Biochemist: How does an antibody grip a site made mostly of loops, where greasy aromatic rings sit among charged side chains? The target is an F5/8 type C domain-containing protein from Panheteroptera, possibly just one domain of it.

Target: MDLINNISVSSVLNRDSKTFGKKNIIDGSSDTCWHSAEGTPQWVKFSFKEDVTIKGFEIQFQGGFAGKQCTFKNHTAHNEEEQFYSEDINGVQKFLLTKPMAGNIFSFHFETSTDFFGRIVIYGVKFLFDDS

Starting Fv: VH: EVQLQESGPSLVKPSQTLSLTCSVTGDTISGGYWSWIRKFPGNKLEYMGYIILFGVTEYHPSLKSRISITRDTSKNQHYLQLSSVTTEDTATYYCANLSRGYWGEGTLVTVSA VL: DIVLTQSPATLSVTPGDSVSLSCRASQSVDNKLHWYQQKSHESPRLLIKYASERLSGIPSRFSGSGSGTDFTLSINSVETEDFGMYFCQQSEGDQYTFGGGTKLEIK

Predicted starting complex, target first:
């Protein structure tokens, strides 16, 4: 939370940032969410105040609006990236990277969604840091 | 299997409120787009509005003054109310979830004196 | 609202014919144009999403094309089960809208 400098997103449903905006991704509440507009791909970009090493992450989607074909990208180091596939469930899903990624700008890209119209709904994202 | 079923009166008098219920089985309504669509005589379709997460609604501007979509997640139902109806509101009413391709069977509502 | 104009209003064909149904938007909808089939006494069924993406279980004789303002649904070798109404629907605008429909009927 306090390590994150900025969040940006591809879109917000009806441009209603108060209800569905990007800040809801990291506010620690499962009662708030980011809700994208329709279309593919959808993405979330995080910038950190300083370099971090990420070994994994946890994401909570809304069932029916979950990412299917997803990519986690490191923009700091030659577009280092890893694909992951999420389940269409409401529960928190944990993903471990095959190698930790070091940098300060990362993004999630949701190439497809379980919604016919490409929308993504995220209640929260939590990064798993490598302490070294 | 997901099923959507409309229910309510098939005849409503002008100036009254049209009230319909959509009962959903096979999925929970708490997270989806639950909408109402009507088909007029002559096959014109109109998307009336929806209800989603947190009870947030969005309505077609032409209906905004007289439409209400609500839900009861404990009964897994959502509801349409359309006030001050006229004969021009005669249509087949569908509940739907377009993001998943779910449609109810539709119910004809006739507005007649 | 974005107006969708479908043509022709009625298309009379013999089974085995190939046909094209037109949908024109009053302004660009990019690729956010979807095609539905509605048979008599049934609810609408989504055939094609995003101009050309056929849904699972839809026969390969159905195909969609176009972008921007001009869209086409093609049916190669119409079968007797294909007769009914066809609607386009756009999802680009703030409000979803449907076209007026094309009736596909037996000659």

Structural biologist: It has to cover the rings without stranding the charges. The structures and all changes in binding here are computed, not measured. Numbering is sequential along each chain; binder residues carry VH or VL, and the rest are the target's. Each trial is compared with the reference, the best design so far.

Biochemist: Trial 1 swaps VH Phe54 to Ala. That CDR-H2 ring rests on Phe20, Asp31, Thr32 and Cys33.

Structural biologist: The swap is predicted to destabilize the complex greatly. No reliable pose emerges, so the lost ring contacts are only a possible cause.

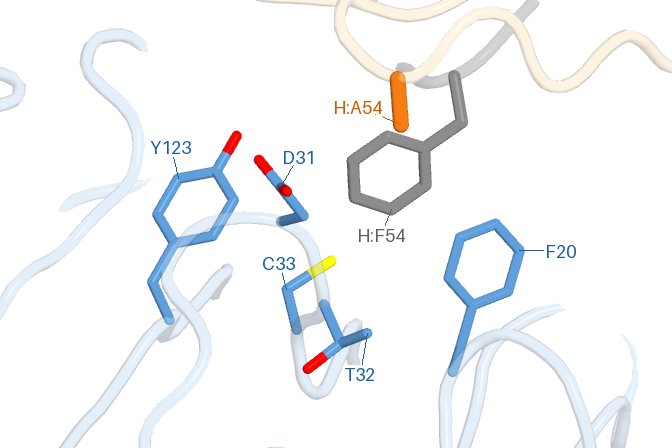
VH Phe54 to Ala by Phe20, Asp31, Thr32 and Cys33, with the old side chain gray, the new orange and target residues blue. The close-ups each come from a single predicted structure, whose polar contacts are dashed; the description keeps to bonds found in a majority of the models.

Biochemist: What about VH Tyr33 to Asp, VH Leu53 to Asp and VH Gly101 to Phe? The tyrosine hydrogen-bonds to His35 and touches Phe65 and Arg119, the leucine meets Gln62, and the glycine grazes Phe116.

Structural biologist: Severe destabilization is predicted. The pose is again uncertain, and no single swap can be blamed.

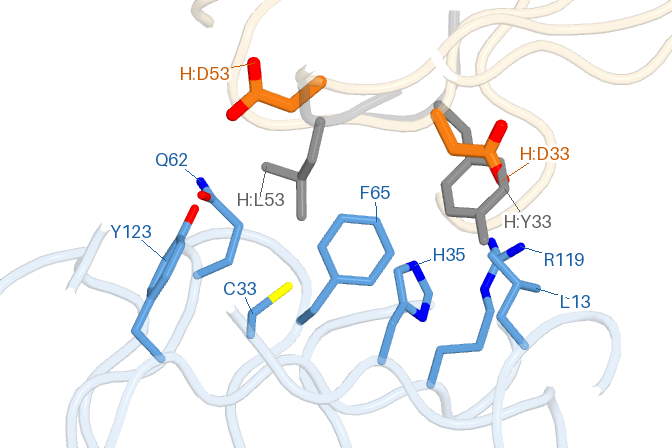
VH Tyr33 to Asp and VH Leu53 to Asp, laid onto the earlier pose near His35, Gln62 and Phe65.

Biochemist: Trial 3 takes that same VH Tyr33 to Phe, with VH Glu58 to Tyr. The glutamate hardly reaches Asn14.

Structural biologist: The pair is predicted to stabilize the complex and becomes the reference. VH Phe33 gives up the hydrogen bond but adds Leu13, while VH Tyr58 lies against Asn14. Either gain in packing could be responsible.

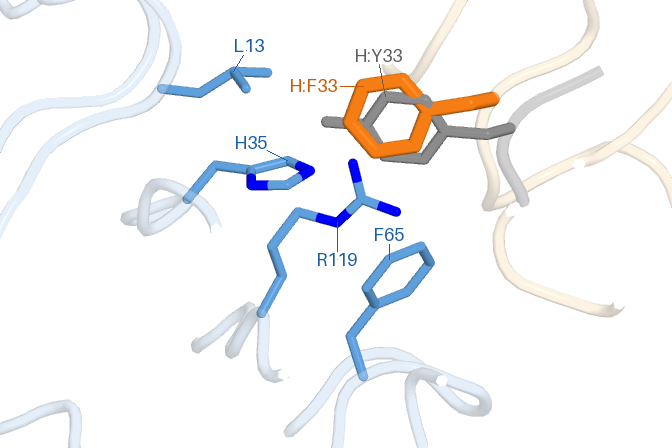
VH Tyr33 to Phe among Leu13, His35, Phe65 and Arg119.

Biochemist: And VL Ser91 to Arg? This CDR-L3 serine hydrogen-bonds to Glu38.

Structural biologist: It is predicted to stabilize the complex, so it joins the reference. The arginine forms a salt bridge with Glu38 and leans on Phe117, apparently outweighing repulsion from nearby Arg119.

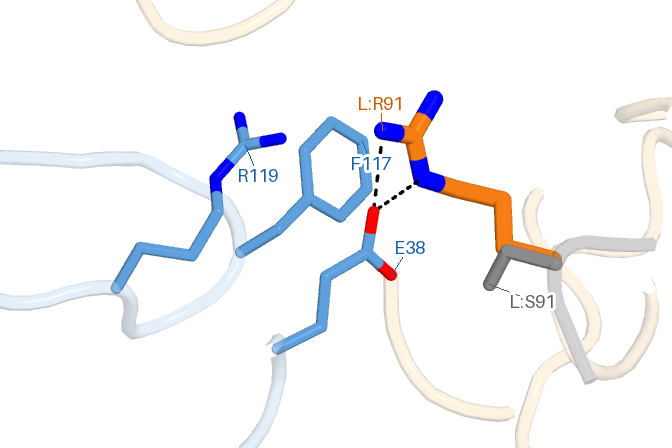
VL Ser91 to Arg beside Glu38, Phe117 and Arg119.

Biochemist: Trial 5 combines VH Leu53 to Tyr with VH Ser99 to Thr. The leucine now only skims Gln62 and its surroundings; the serine touches Phe65 and bonds backbone to backbone with Phe116.

Structural biologist: Together they are predicted to destabilize the complex sharply. The tyrosine meets Cys33, Gln62 and Val121, and the threonine reaches Asp115 and Arg119. But the Phe116 bond goes, as does most of VH Phe54's packing, suggesting that added bulk displaces the loops.

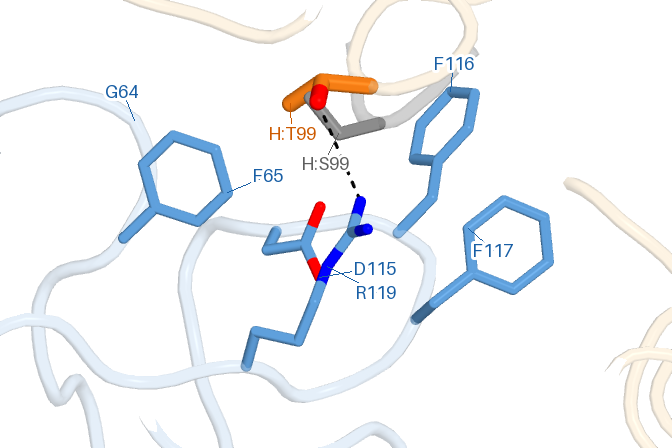
VH Ser99 to Thr near Phe65, Asp115, Phe116 and Arg119.

Biochemist: What if that loosely held VH Leu53 goes to Glu alone?

Structural biologist: Predicted stability is about unchanged, and the reference stands. Glutamate hydrogen-bonds to Gln62 and Tyr123, perhaps just repaying the cost of taking its charge out of water.

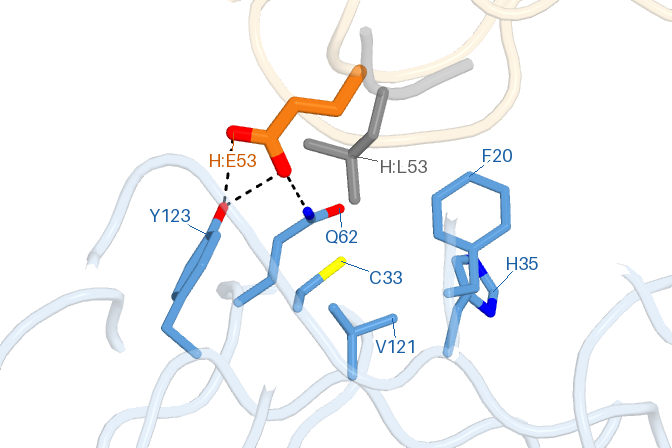
VH Leu53 to Glu beside Gln62 and Tyr123.

Biochemist: Trial 7 is VL Tyr50 to Arg with VL Tyr96 to Thr. The first lies on Phe117 and hydrogen-bonds to its backbone and Gly39's; the second now brushes Glu38.

Structural biologist: These are predicted to destabilize the complex. The arginine bonds to the Phe116 backbone instead, and the threonine has no lasting contact. Uncovering Phe117 may be the cost, though the swaps aren't separated.

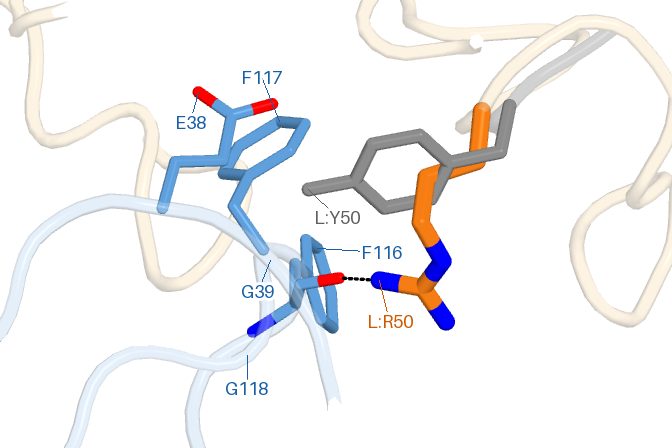
VL Tyr50 to Arg near Gly39, Phe116 and Phe117.

Biochemist: Then VH Tyr50 to Leu, VH Ser99 to Glu and VL Arg91 to Ala? Their present partners include Asn14, Phe116 and Glu38, respectively.

Structural biologist: The prediction is a large destabilization. The hydrogen bonds to Asn14 and Phe116 and the Glu38 salt bridge all vanish. The glutamate pairs with Arg119 but sits close to negative Asp115. Any of these could contribute.

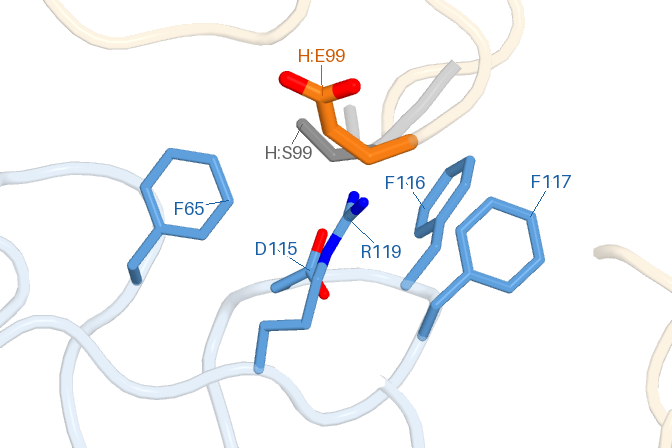
VH Ser99 to Glu near Asp115, Phe116 and Arg119.

Biochemist: Trial 9 has VH Phe54 to Val, at the Phe20 patch, and VL Tyr96 to Asp, at the fringe of Glu38.

Structural biologist: They are predicted to destabilize the complex heavily. Without a trustworthy pose, I can only suspect lost packing or repulsion between the two acids.

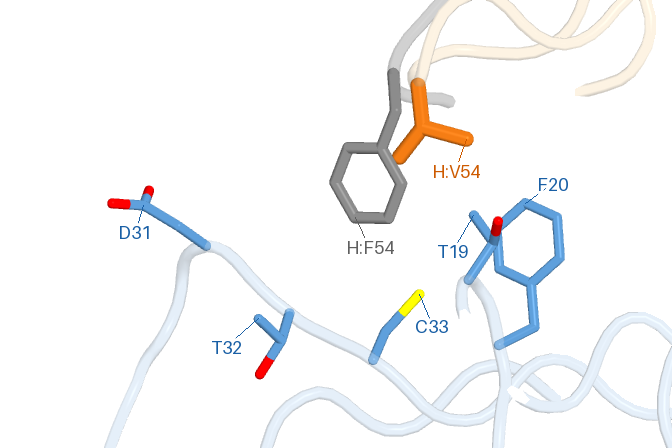
VH Phe54 to Val, laid onto the earlier pose by Phe20, Thr32 and Cys33.

Biochemist: How does VL Tyr50 to Trp fare, given the tyrosine's bonds to Gly39 and Phe117?

Structural biologist: Tryptophan is predicted to stabilize the complex and enters the reference. Both hydrogen bonds go, but the broader ring covers Gly39 and Phe117, so surface coverage seems to matter more here.

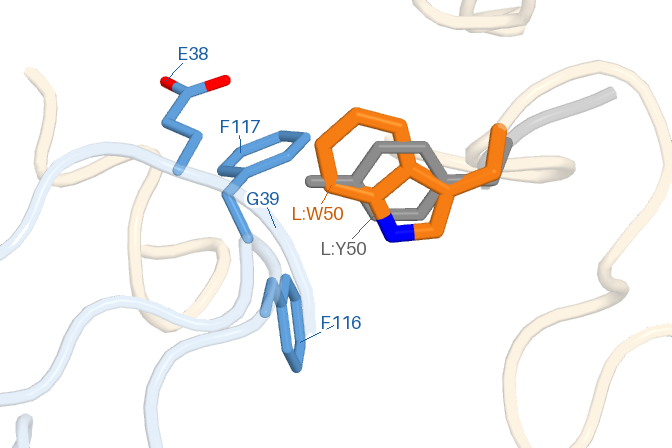
VL Tyr50 to Trp against Gly39 and Phe117.

Biochemist: Trial 11 swaps VH Ile29 to Thr, a CDR-H1 position with no steady target contact.

Structural biologist: Predicted stability holds level, so it isn't kept. Threonine stays clear of the target too, which probably explains it.

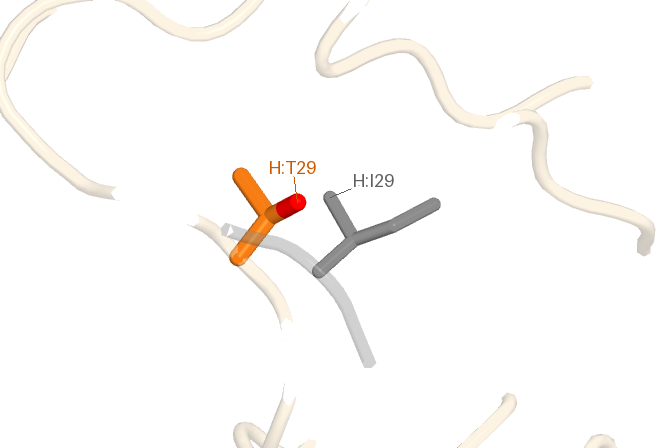
VH Ile29 to Thr, with no target residue close enough to draw.

Biochemist: And VH Ser99 to Gly? Besides touching Phe65 and Phe116, the serine now hydrogen-bonds to Asp115.

Structural biologist: That is predicted to stabilize the complex, giving a new reference. Only the Phe116 backbone bond remains, while VH Arg100 settles against Gly64. Dropping the side chain may let CDR-H3 fit closer, consistent with the setbacks in variants carrying threonine or glutamate here.

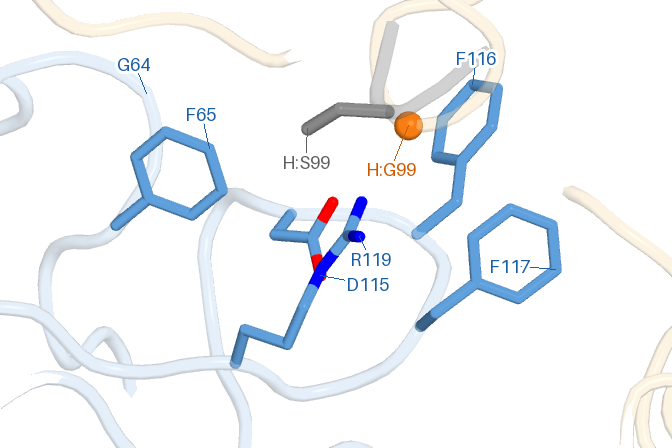
VH Ser99 to Gly near Gly64, Asp115 and Phe116.

Biochemist: Trial 13 takes VH Phe54 to Ser. The ring still spans Phe20, Asp31, Thr32 and Cys33.

Structural biologist: Little change is predicted, and phenylalanine stays. Serine scarcely reaches Phe20, but VH Ile29 and VH Gly31 find Gly63, which may compensate. The contacts don't settle why alanine fared so differently in the starting design, but this reference can evidently spare the ring.

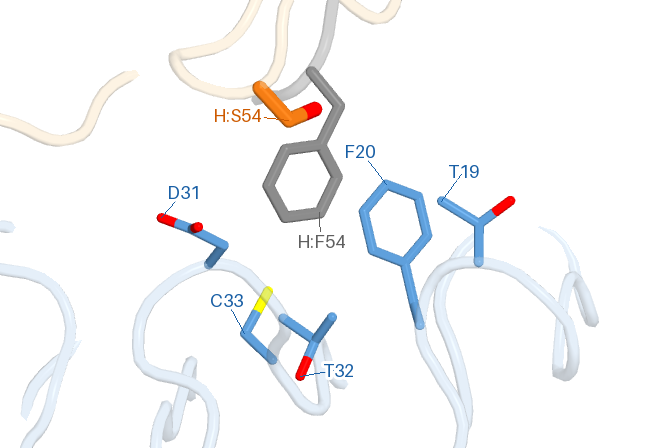
VH Phe54 to Ser by Phe20, Asp31, Thr32 and Cys33.

Biochemist: What about VH Ile29 to Thr with VH Phe33 to Tyr? The isoleucine is off the target; the phenylalanine touches Leu13, His35, Phe65 and Arg119.

Structural biologist: The predicted effect is neutral, and neither is adopted. Tyrosine regains the His35 bond and loses Leu13. The threonine's backbone bonds to Gln62 and Asn90, while VH Tyr50 releases Asn14. The exchanges seem to cancel.

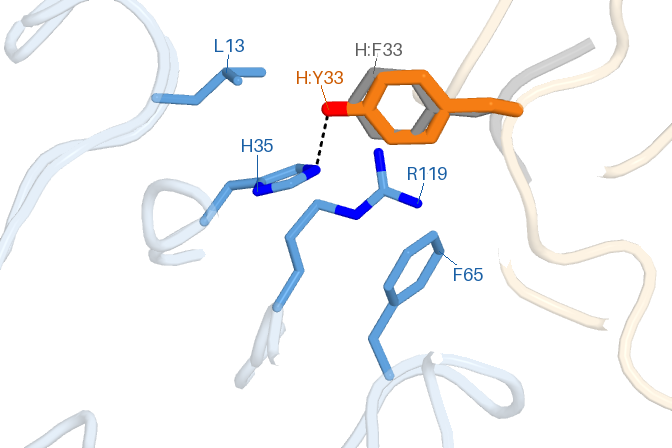
VH Phe33 to Tyr among Leu13, His35, Phe65 and Arg119.

Biochemist: Trial 15 is VH Val56 to Tyr. The valine sits on Phe20.

Structural biologist: The complex is predicted to be about as stable, leaving the reference alone. Tyrosine hydrogen-bonds to Asn14 and Asp16 and covers Thr19 and Phe20, but VH Phe54 loses Phe20. The two rings may compete for it.

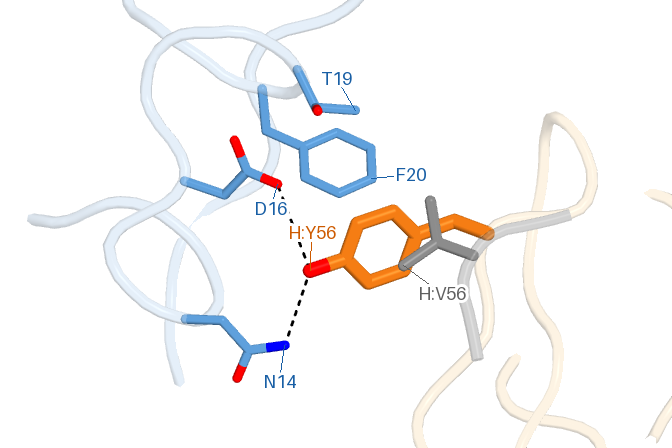
VH Val56 to Tyr near Asn14, Asp16, Thr19 and Phe20.

Biochemist: Suppose VL Arg91, which contacts Glu38 and Phe117, returns to Ser?

Structural biologist: Reverting is predicted to destabilize the complex, so arginine stays. Serine offers only a hydrogen bond to Glu38, supporting the idea that charge and reach both count.

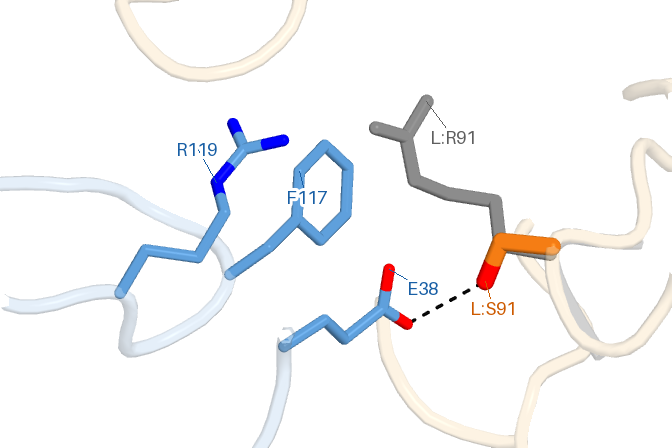
VL Arg91 to Ser beside Glu38, Phe117 and Arg119.

Biochemist: Trial 17 brings VH Phe33 to Trp, VH Leu98 to Met and VL Lys32 to Arg. The ring lies in the His35 patch, the leucine grazes Phe116 and Phe117, and the lysine has no steady partner.

Structural biologist: The trio is predicted to stabilize the complex and is kept. Tryptophan retains the same partners, methionine remains marginal, and arginine hydrogen-bonds to the Glu38 backbone. The larger ring or the new bond could explain it, but neither is isolated.

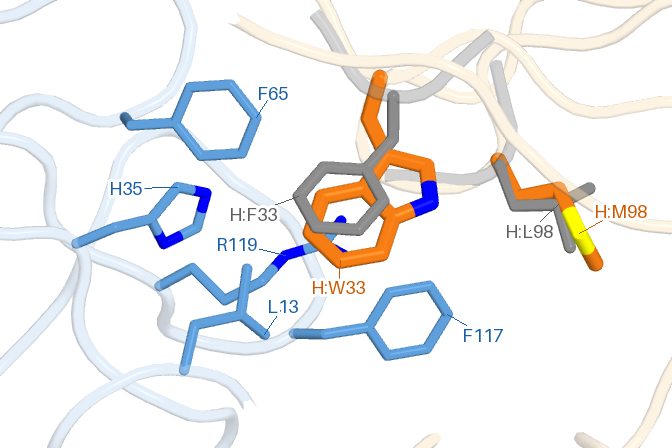
VH Phe33 to Trp and VH Leu98 to Met near His35, Phe65 and Phe117.

Biochemist: Which design comes out best?

Structural biologist: That one, with a confidently modelled interface and far greater predicted stability than the start. It carries VH Trp33, Tyr58, Met98 and Gly99, plus VL Arg32, Trp50 and Arg91.

Final Fv: VH: EVQLQESGPSLVKPSQTLSLTCSVTGDTISGGWWSWIRKFPGNKLEYMGYIILFGVTYYHPSLKSRISITRDTSKNQHYLQLSSVTTEDTATYYCANMGRGYWGEGTLVTVSA VL: DIVLTQSPATLSVTPGDSVSLSCRASQSVDNRLHWYQQKSHESPRLLIKWASERLSGIPSRFSGSGSGTDFTLSINSVETEDFGMYFCQQREGDQYTFGGGTKLEIK

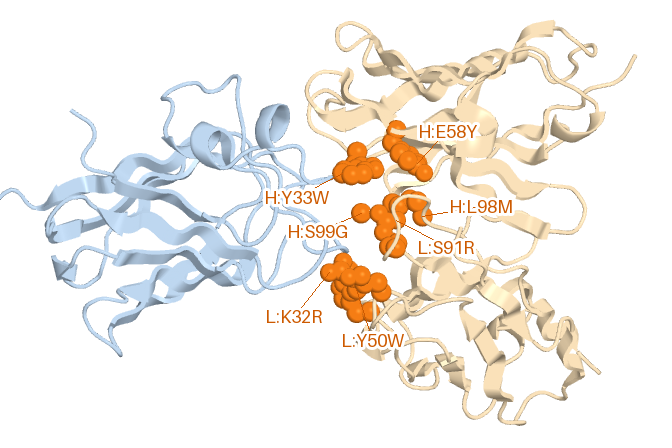
The whole final complex, target pale blue and binder pale orange, with side chains that differ from the start as orange spheres.

Biochemist: So what does this target want?

Structural biologist: The predictions favor aromatic cover and well-placed positive charge: a ring at VH 33 against His35 and Phe65, tryptophan at VL 50 over Gly39 and Phe117, and arginine at VL 91 for Glu38. Glycine suits VH 99, where the backbone binds Phe116. Throughout the improvements, VH Arg100 is retained as Asp88's partner, and VH Phe54 as cover for Phe20, although serine there is tolerated in a later design.

They argue against shortening VL Arg91 and, less certainly because those swaps came in groups, against bulk at VH 99, acid at VH 33 or losing the VL 50 ring. Extra hydrogen bonds from VH 53 or VH 56 bring no predicted gain.